User: The target is a sulfotransferase family protein from Actinomadura, possibly just one domain of it: MNGLARSGTSTLIKRLLNGLQADFPGWSIARECSGRWVAKRCGWGALYGQSAAELRNRLDRFTGSEDAR

The starting binder is a nanobody: QVQLVESGGGSVQAGGSLRLSCAASGSDSPPTKMGWYRQAPGKQRELVAAISLSGYITYADFVKGRFTISRDNAKNTVYLQMNSLKPEDTAVYYCKARYLIDPSTGDVKDYWGQGTQVTVSS

The predicted pose of the binder on its target:
């Protein structure tokens, strides 16, 4: 069980999760009880980060297209 | 059709301030990220600041607290308050808006404004 992480989710962690989910709607975003951040996409797999910021950077690099017009 | 309208550029003395605005229109969905880039003559376009739909902010290192980015989601408008301007800040400033194209894949598309000139004289 990982109830401490689930029951101890702070307002900050909830806001970070909601922000990532809003900014990357094709991904399912969660924070594991280990403290690891994960983004999953059906049929593809997962990206990981040690922090919300690290995961965000990986999502930006994976999904972004700097030359789209 | 997405359109970006930039305003607020101009000429100012070193140490002065300017406020840039960029309004995005033409889509039913809000952009997931908006930001400012700049390009000086002979240089590559570089990030200045970006802000996501959820309010996550990134600044380039050279900003050093002099610029503040903000966003009005109701108007799909991004602002860049530029203080303590230096001659090195002289460049064309471009607005960029990122939109979600395919919710199932997360694919995005970036749109660019026409650019607004900022000139800082010593």
């Amino acid at each position: 069980m990982n109830g401490l992480a689930r029951s101890g989710t702070s307002t900050l962690i909830k806001r970070l999760l909601n922000g990532l989910q809003a900014d990357f709607p094709g991904w399912s975003i969660a924070r594991e009880c280990s403290g690891r951040w994960v983004a999953k996409r059906c049929g593809w797999g997962a990206l990981y980060g040690q922090s919300a910021a690290e995961l965000r950077n990986r999502l930006d690099r994976f999904t972004g297209s700097e030359d789209a017009r | 059709q997405v359109q970006l309208v930039e305003s607020g550029g101009g000429s100012v003395q070193a140490g002065g301030s300017l406020r840039l605005s960029c309004a995005a229109s033409g889509s039913d969905s809000p952009p997931t990220k908006m930001g400012w880039y700049r390009q000086a003559p002979g240089k590559q376009r570089e990030l200045v600041a970006a802000i996501s739909l959820s309010g996550y902010i990134t600044y380039a290192d050279f900003v050093k607290g002099r610029f503040t980015i903000s966003r009005d989601n109701a108007k799909n408008t991004v602002y860049l308050q530029m203080n303590s301007l230096k001659p090195e800040d002289t460049a064309v400033y471009y607005c960029k808006a990122r939109y979600l194209i395919d919710p199932s894949t997360g694919d995005v598309k970036d749109y660019w404004g026409q650019g607004t000139q900022v000139t800082v004289s010593s």

Where is the site?

Expert: It spans target helix residues G19, A22, D23, R56, D60, T63 and G64, strand residue R41, and loop residues F24 to W27, S65 and E66. Nanobody residues are numbered sequentially along the chain. All structures and outcomes here are computed, and none is measured.

User: What do L53V and S54D in CDR2 do, together with S104T and G106L in CDR3?

Expert: The starting design, our first reference, has no reliable binding pose, so the old residues have no assignable contacts. This variant is expected to reduce affinity. It also lacks a reliable pose, leaving the cause unclear.

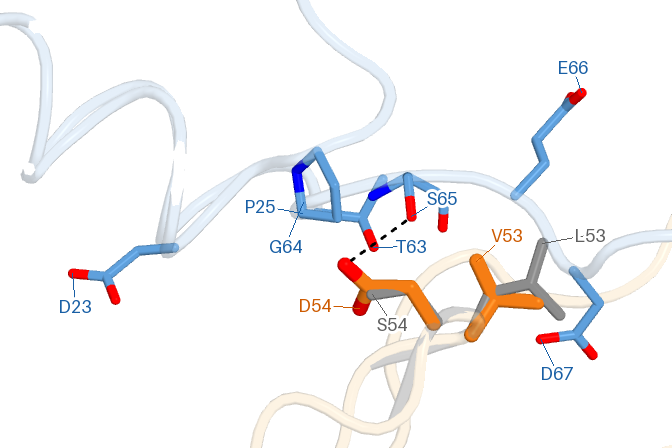
L53V and S54D near target D23, P25 and T63 to D67, with the reference overlaid on the variant's pose, old side chains gray, new ones orange and target residues blue. In every panel, a dashed line is a polar contact in that particular model; a bond that most other predictions lack is treated as absent in the text.

User: How about S54Y in CDR2 with L100R, T105A and D110E in CDR3?

Expert: Again the old contacts are unknown. Lower affinity is expected, and the variant's placement remains too uncertain to explain why.

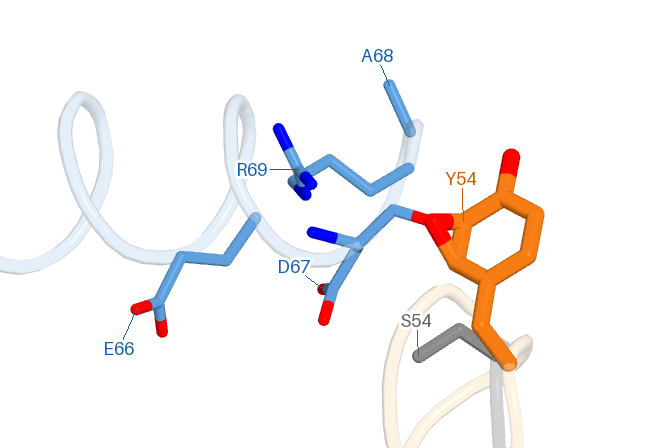
S54Y near target E66 to R69, with the reference overlaid on the variant's pose.

User: And S54G alone?

Expert: Binder S54 has no defined partner in this reference. The substitution is expected to reduce affinity. Glycine removes a hydroxyl and loosens the backbone, but without a dependable pose neither can be blamed.

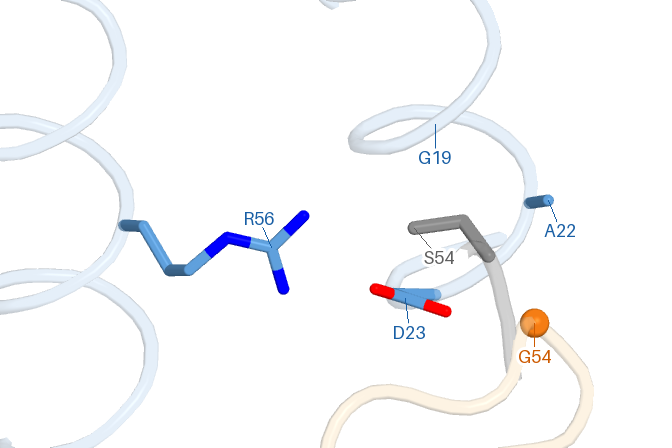
S54G with target G19, A22, D23 and R56.

User: What about D102G, P103R, S104G and D110N, all in CDR3?

Expert: None of the old residues has a known contact. Together the substitutions are expected to enhance affinity, and this variant becomes the reference. A credible pose appears, with binder N110 hydrogen bonding to and resting against target D67, while G102, R103 and G104 make no lasting contact. Removing two negative charges may suit this acidic site, or the loop may reshape, but no single substitution can take the credit.

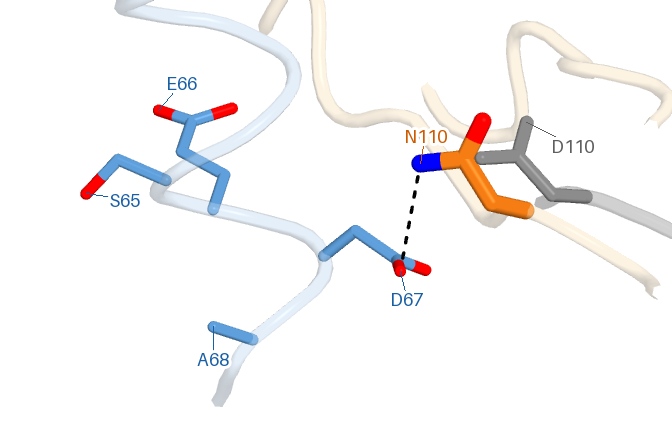
D110N with target S65 to A68.

User: What happens with Y99L in CDR3?

Expert: Binder Y99 has no persistent contact with the target. Leucine is expected to enhance affinity and is carried into the reference. It makes no persistent contact either, so any benefit is presumably indirect, perhaps through how CDR3 sits.

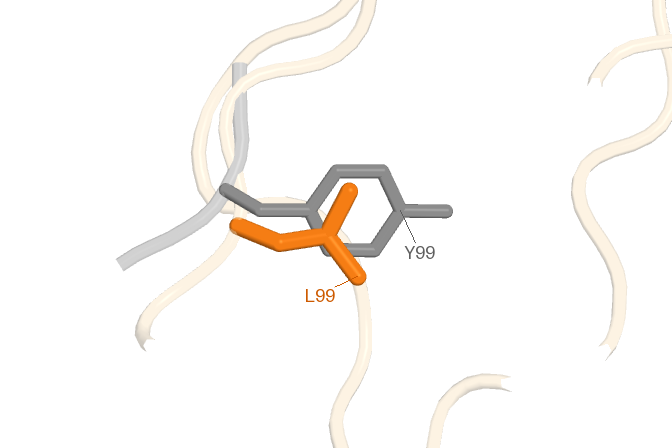
Y99L, with no target residue close enough to show.

User: And L53Y in CDR2?

Expert: Binder L53 hydrogen bonds through its backbone to target D23. Predicted affinity is essentially unchanged, so the reference stays. Tyrosine keeps that bond, which plausibly depends little on the side chain.

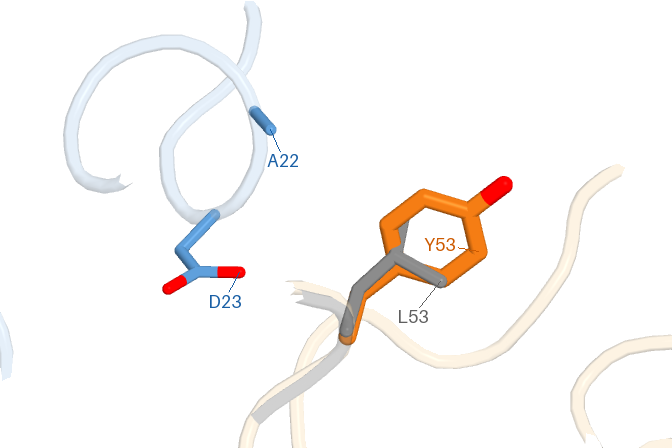
L53Y with target A22 and D23.

User: What about S54I and Y56G in CDR2, plus L100G and V108P in CDR3?

Expert: Binder S54 lies against target G19 and hydrogen bonds to D23 through both backbone and side chain. Binder Y56 rests on target R56, L100 rests on P25, and V108 grazes T63. The combination is expected to reduce affinity sharply, and no trustworthy pose remains. Losing the serine hydroxyl and tyrosine ring could matter, as could new glycines and a proline altering the loops, but their effects cannot be separated.

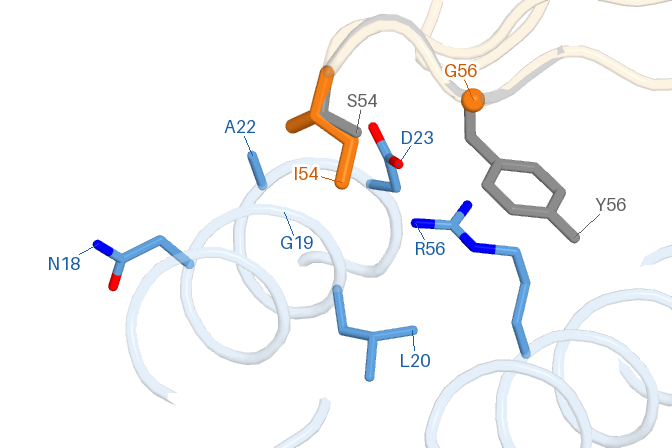
S54I and Y56G near target N18 to L20, A22, D23 and R56, with the variant overlaid on the reference pose.

User: How does R98H in CDR3 fare?

Expert: Binder R98 forms a salt bridge with target D60, hydrogen bonds to T63 and the backbone of D23, and lies against F24. Histidine is expected to reduce affinity, so arginine stays. The pose shifts, H98 rests only on target S65, and binder N110 gains a hydrogen bond to the target G64 backbone. Shorter and mostly neutral, histidine probably cannot link the partners that arginine reaches.

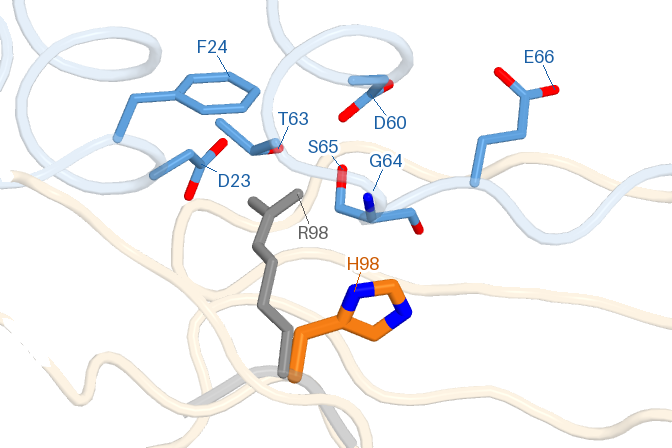
R98H with target D23, F24, D60 and T63 to E66.

User: And Y56Q in CDR2 with T105D, G106Y and N110H in CDR3?

Expert: Binder Y56 leans on target R56, the T105 backbone hydrogen bonds to R41, G106 skims P25, G26 and R41, and N110 hydrogen bonds to D67. A large drop in affinity is expected. The pose becomes unreliable, possibly because several supports change at once.

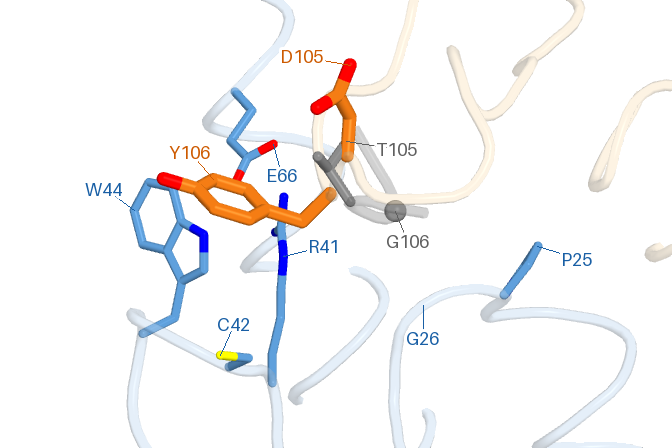
T105D and G106Y near target P25, G26, R41, C42, W44 and E66, with the variant overlaid on the reference pose.

User: What of Y56L in CDR2 with D107L, V108I and N110M in CDR3?

Expert: Besides the contacts of binder Y56 with target R56, V108 with T63 and N110 with D67, this involves a salt bridge from binder D107 to target R41. The variant is expected to reduce affinity greatly and is set aside. L56 still meets R56, I108 sits against T63, and M110 rests on D67 with a backbone hydrogen bond. L107, however, only brushes target E66. The lost salt bridge is a plausible cause, though it is not tested alone.

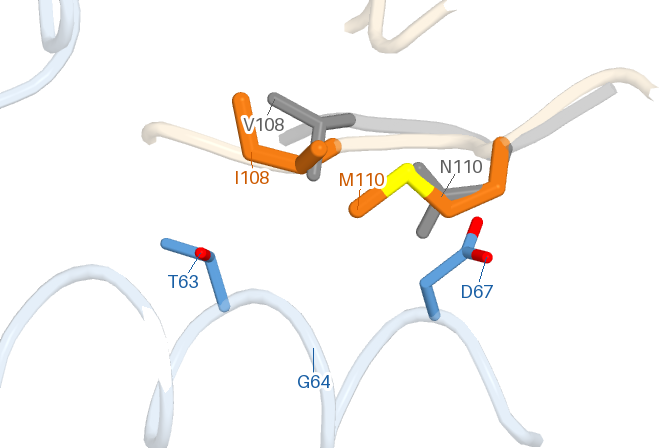
V108I and N110M with target T63, G64 and D67.

User: Does D28T in CDR1 matter?

Expert: Binder D28 makes no stable target contact. Affinity is expected to stay about level, and the reference holds. Threonine makes none either, so this charge seems to lie outside the interface.

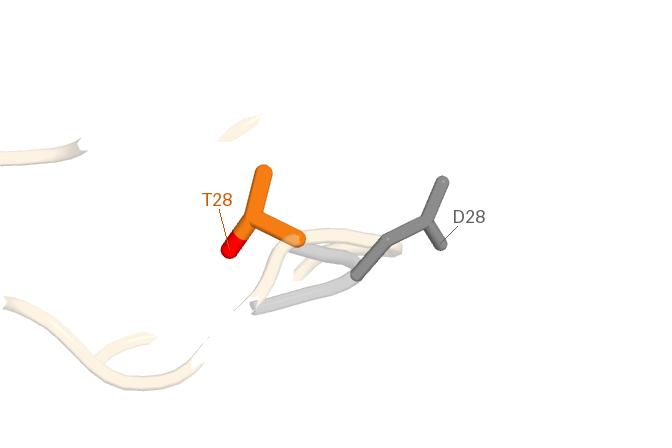
D28T, with no target residue close enough to show.

User: And I101V in CDR3?

Expert: Binder I101 has no regular partner on the target. No real change in affinity is expected, and isoleucine stays. Valine also has no partner, so the missing methyl group probably costs nothing.

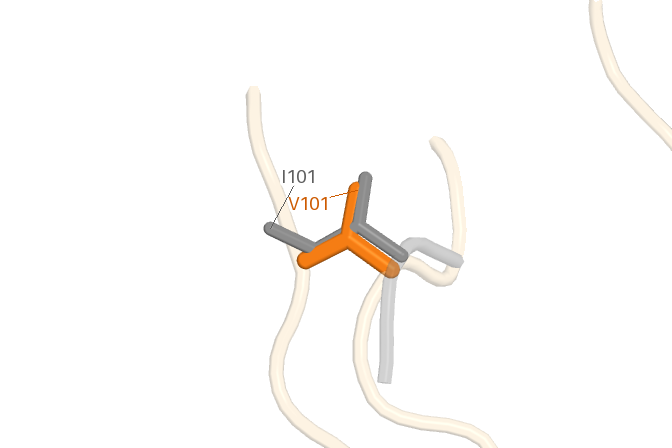
I101V, with no target residue close enough to show.

User: What does G106I in CDR3 do?

Expert: Binder G106 lightly touches target P25, G26 and R41. Expected affinity is much the same, so glycine remains. Isoleucine settles against G26 and R41, but binder T105 loses its backbone hydrogen bond to R41. The gain and loss may cancel.

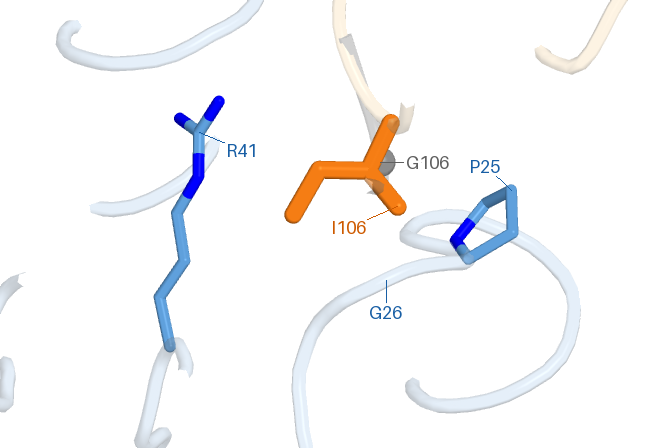
G106I with target P25, G26 and R41.

User: How about L100A in CDR3?

Expert: Binder L100 sits against target P25. Alanine is expected to enhance affinity, and the variant becomes the reference. A100 only grazes P25, so added contact at this position cannot explain the gain. A smaller side chain may let the surrounding loop settle better.

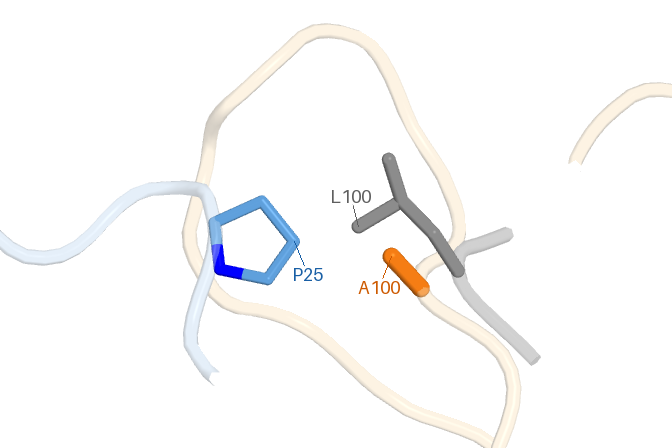
L100A with target P25.

User: And L53I in CDR2?

Expert: Binder L53 has its backbone hydrogen bond to target D23. The substitution is expected to leave affinity about where it is, and is not kept. I53 touches target A22 instead, while binder T32 loses contact with D23. As with tyrosine, the position seems tolerant of another large side chain.

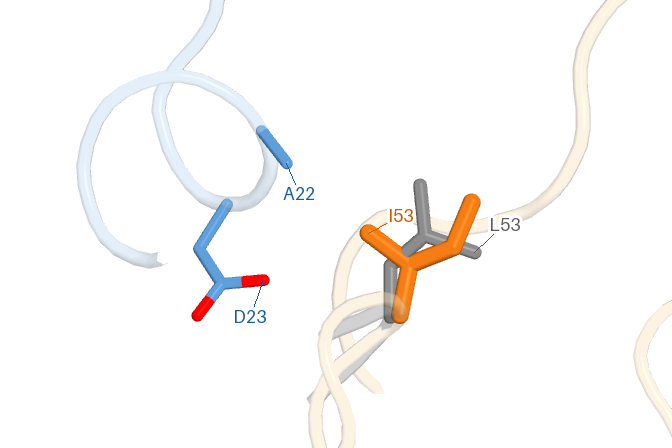
L53I with target A22 and D23.

User: What does R98H do now that A100 is present?

Expert: Binder R98 still engages target D23, F24, D60 and T63. Once more, histidine is expected to reduce affinity. The pose moves and H98 holds no lasting contact, which supports the inference that arginine's reach and charge anchor the binder.

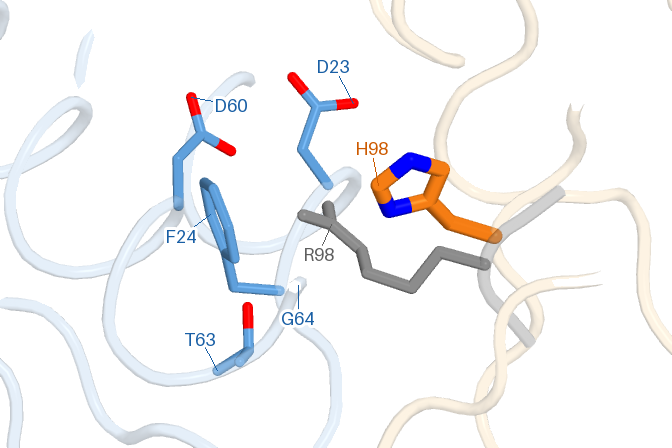
R98H with target D23, F24, D60, T63 and G64.

User: Which design comes out best overall?

Expert: It carries Y99L, L100A, D102G, P103R, S104G and D110N, with a confidently modelled interface and far higher predicted affinity than the start: QVQLVESGGGSVQAGGSLRLSCAASGSDSPPTKMGWYRQAPGKQRELVAAISLSGYITYADFVKGRFTISRDNAKNTVYLQMNSLKPEDTAVYYCKARLAIGRGTGDVKNYWGQGTQVTVSS

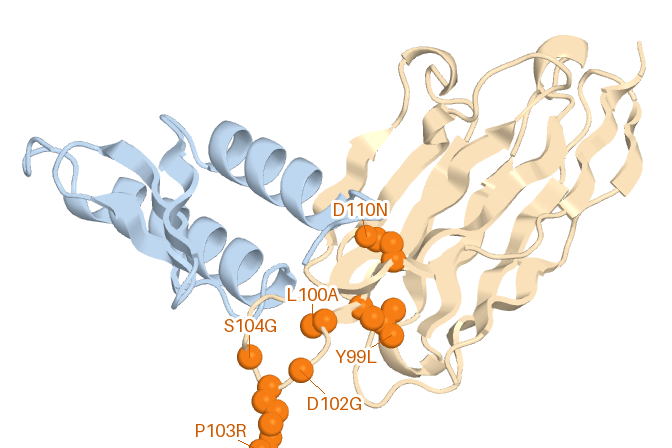
The whole final complex, with the target pale blue, the binder pale orange and side chains that differ from the start as orange spheres.

User: What does this target want from a binder?

Expert: The predictions favor positive and hydrogen-bonding side chains facing its acidic residues. Binder R98 has the clearest support, linking target D23, F24, D60 and T63, while binder K33 also pairs with D60. Target D23 takes hydrogen bonds from the small polar binder residues S52 and S54 and from the L53 backbone, and binder T32 rests on D23 and P25.

Around that core, the modelled interface places aromatic binder Y56 against target R56, and acidic D107 and the T105 backbone against R41. Binder V108 lies on target T63, neutral N110 now hydrogen bonds to the T63 backbone, and framework W112 bonds to E66. Within CDR3, the predictions prefer leucine to tyrosine at 99 and alanine to leucine at 100, while binder positions 28, 53, 101 and 106 tolerate the single substitutions tried.

They disfavor histidine at 98 and, in the starting design, glycine at 54. They also argue against combinations that strip the ring from 56 along with the hydroxyl at 54, the charge at 107 or other CDR3 contacts, although the share of each is unresolved.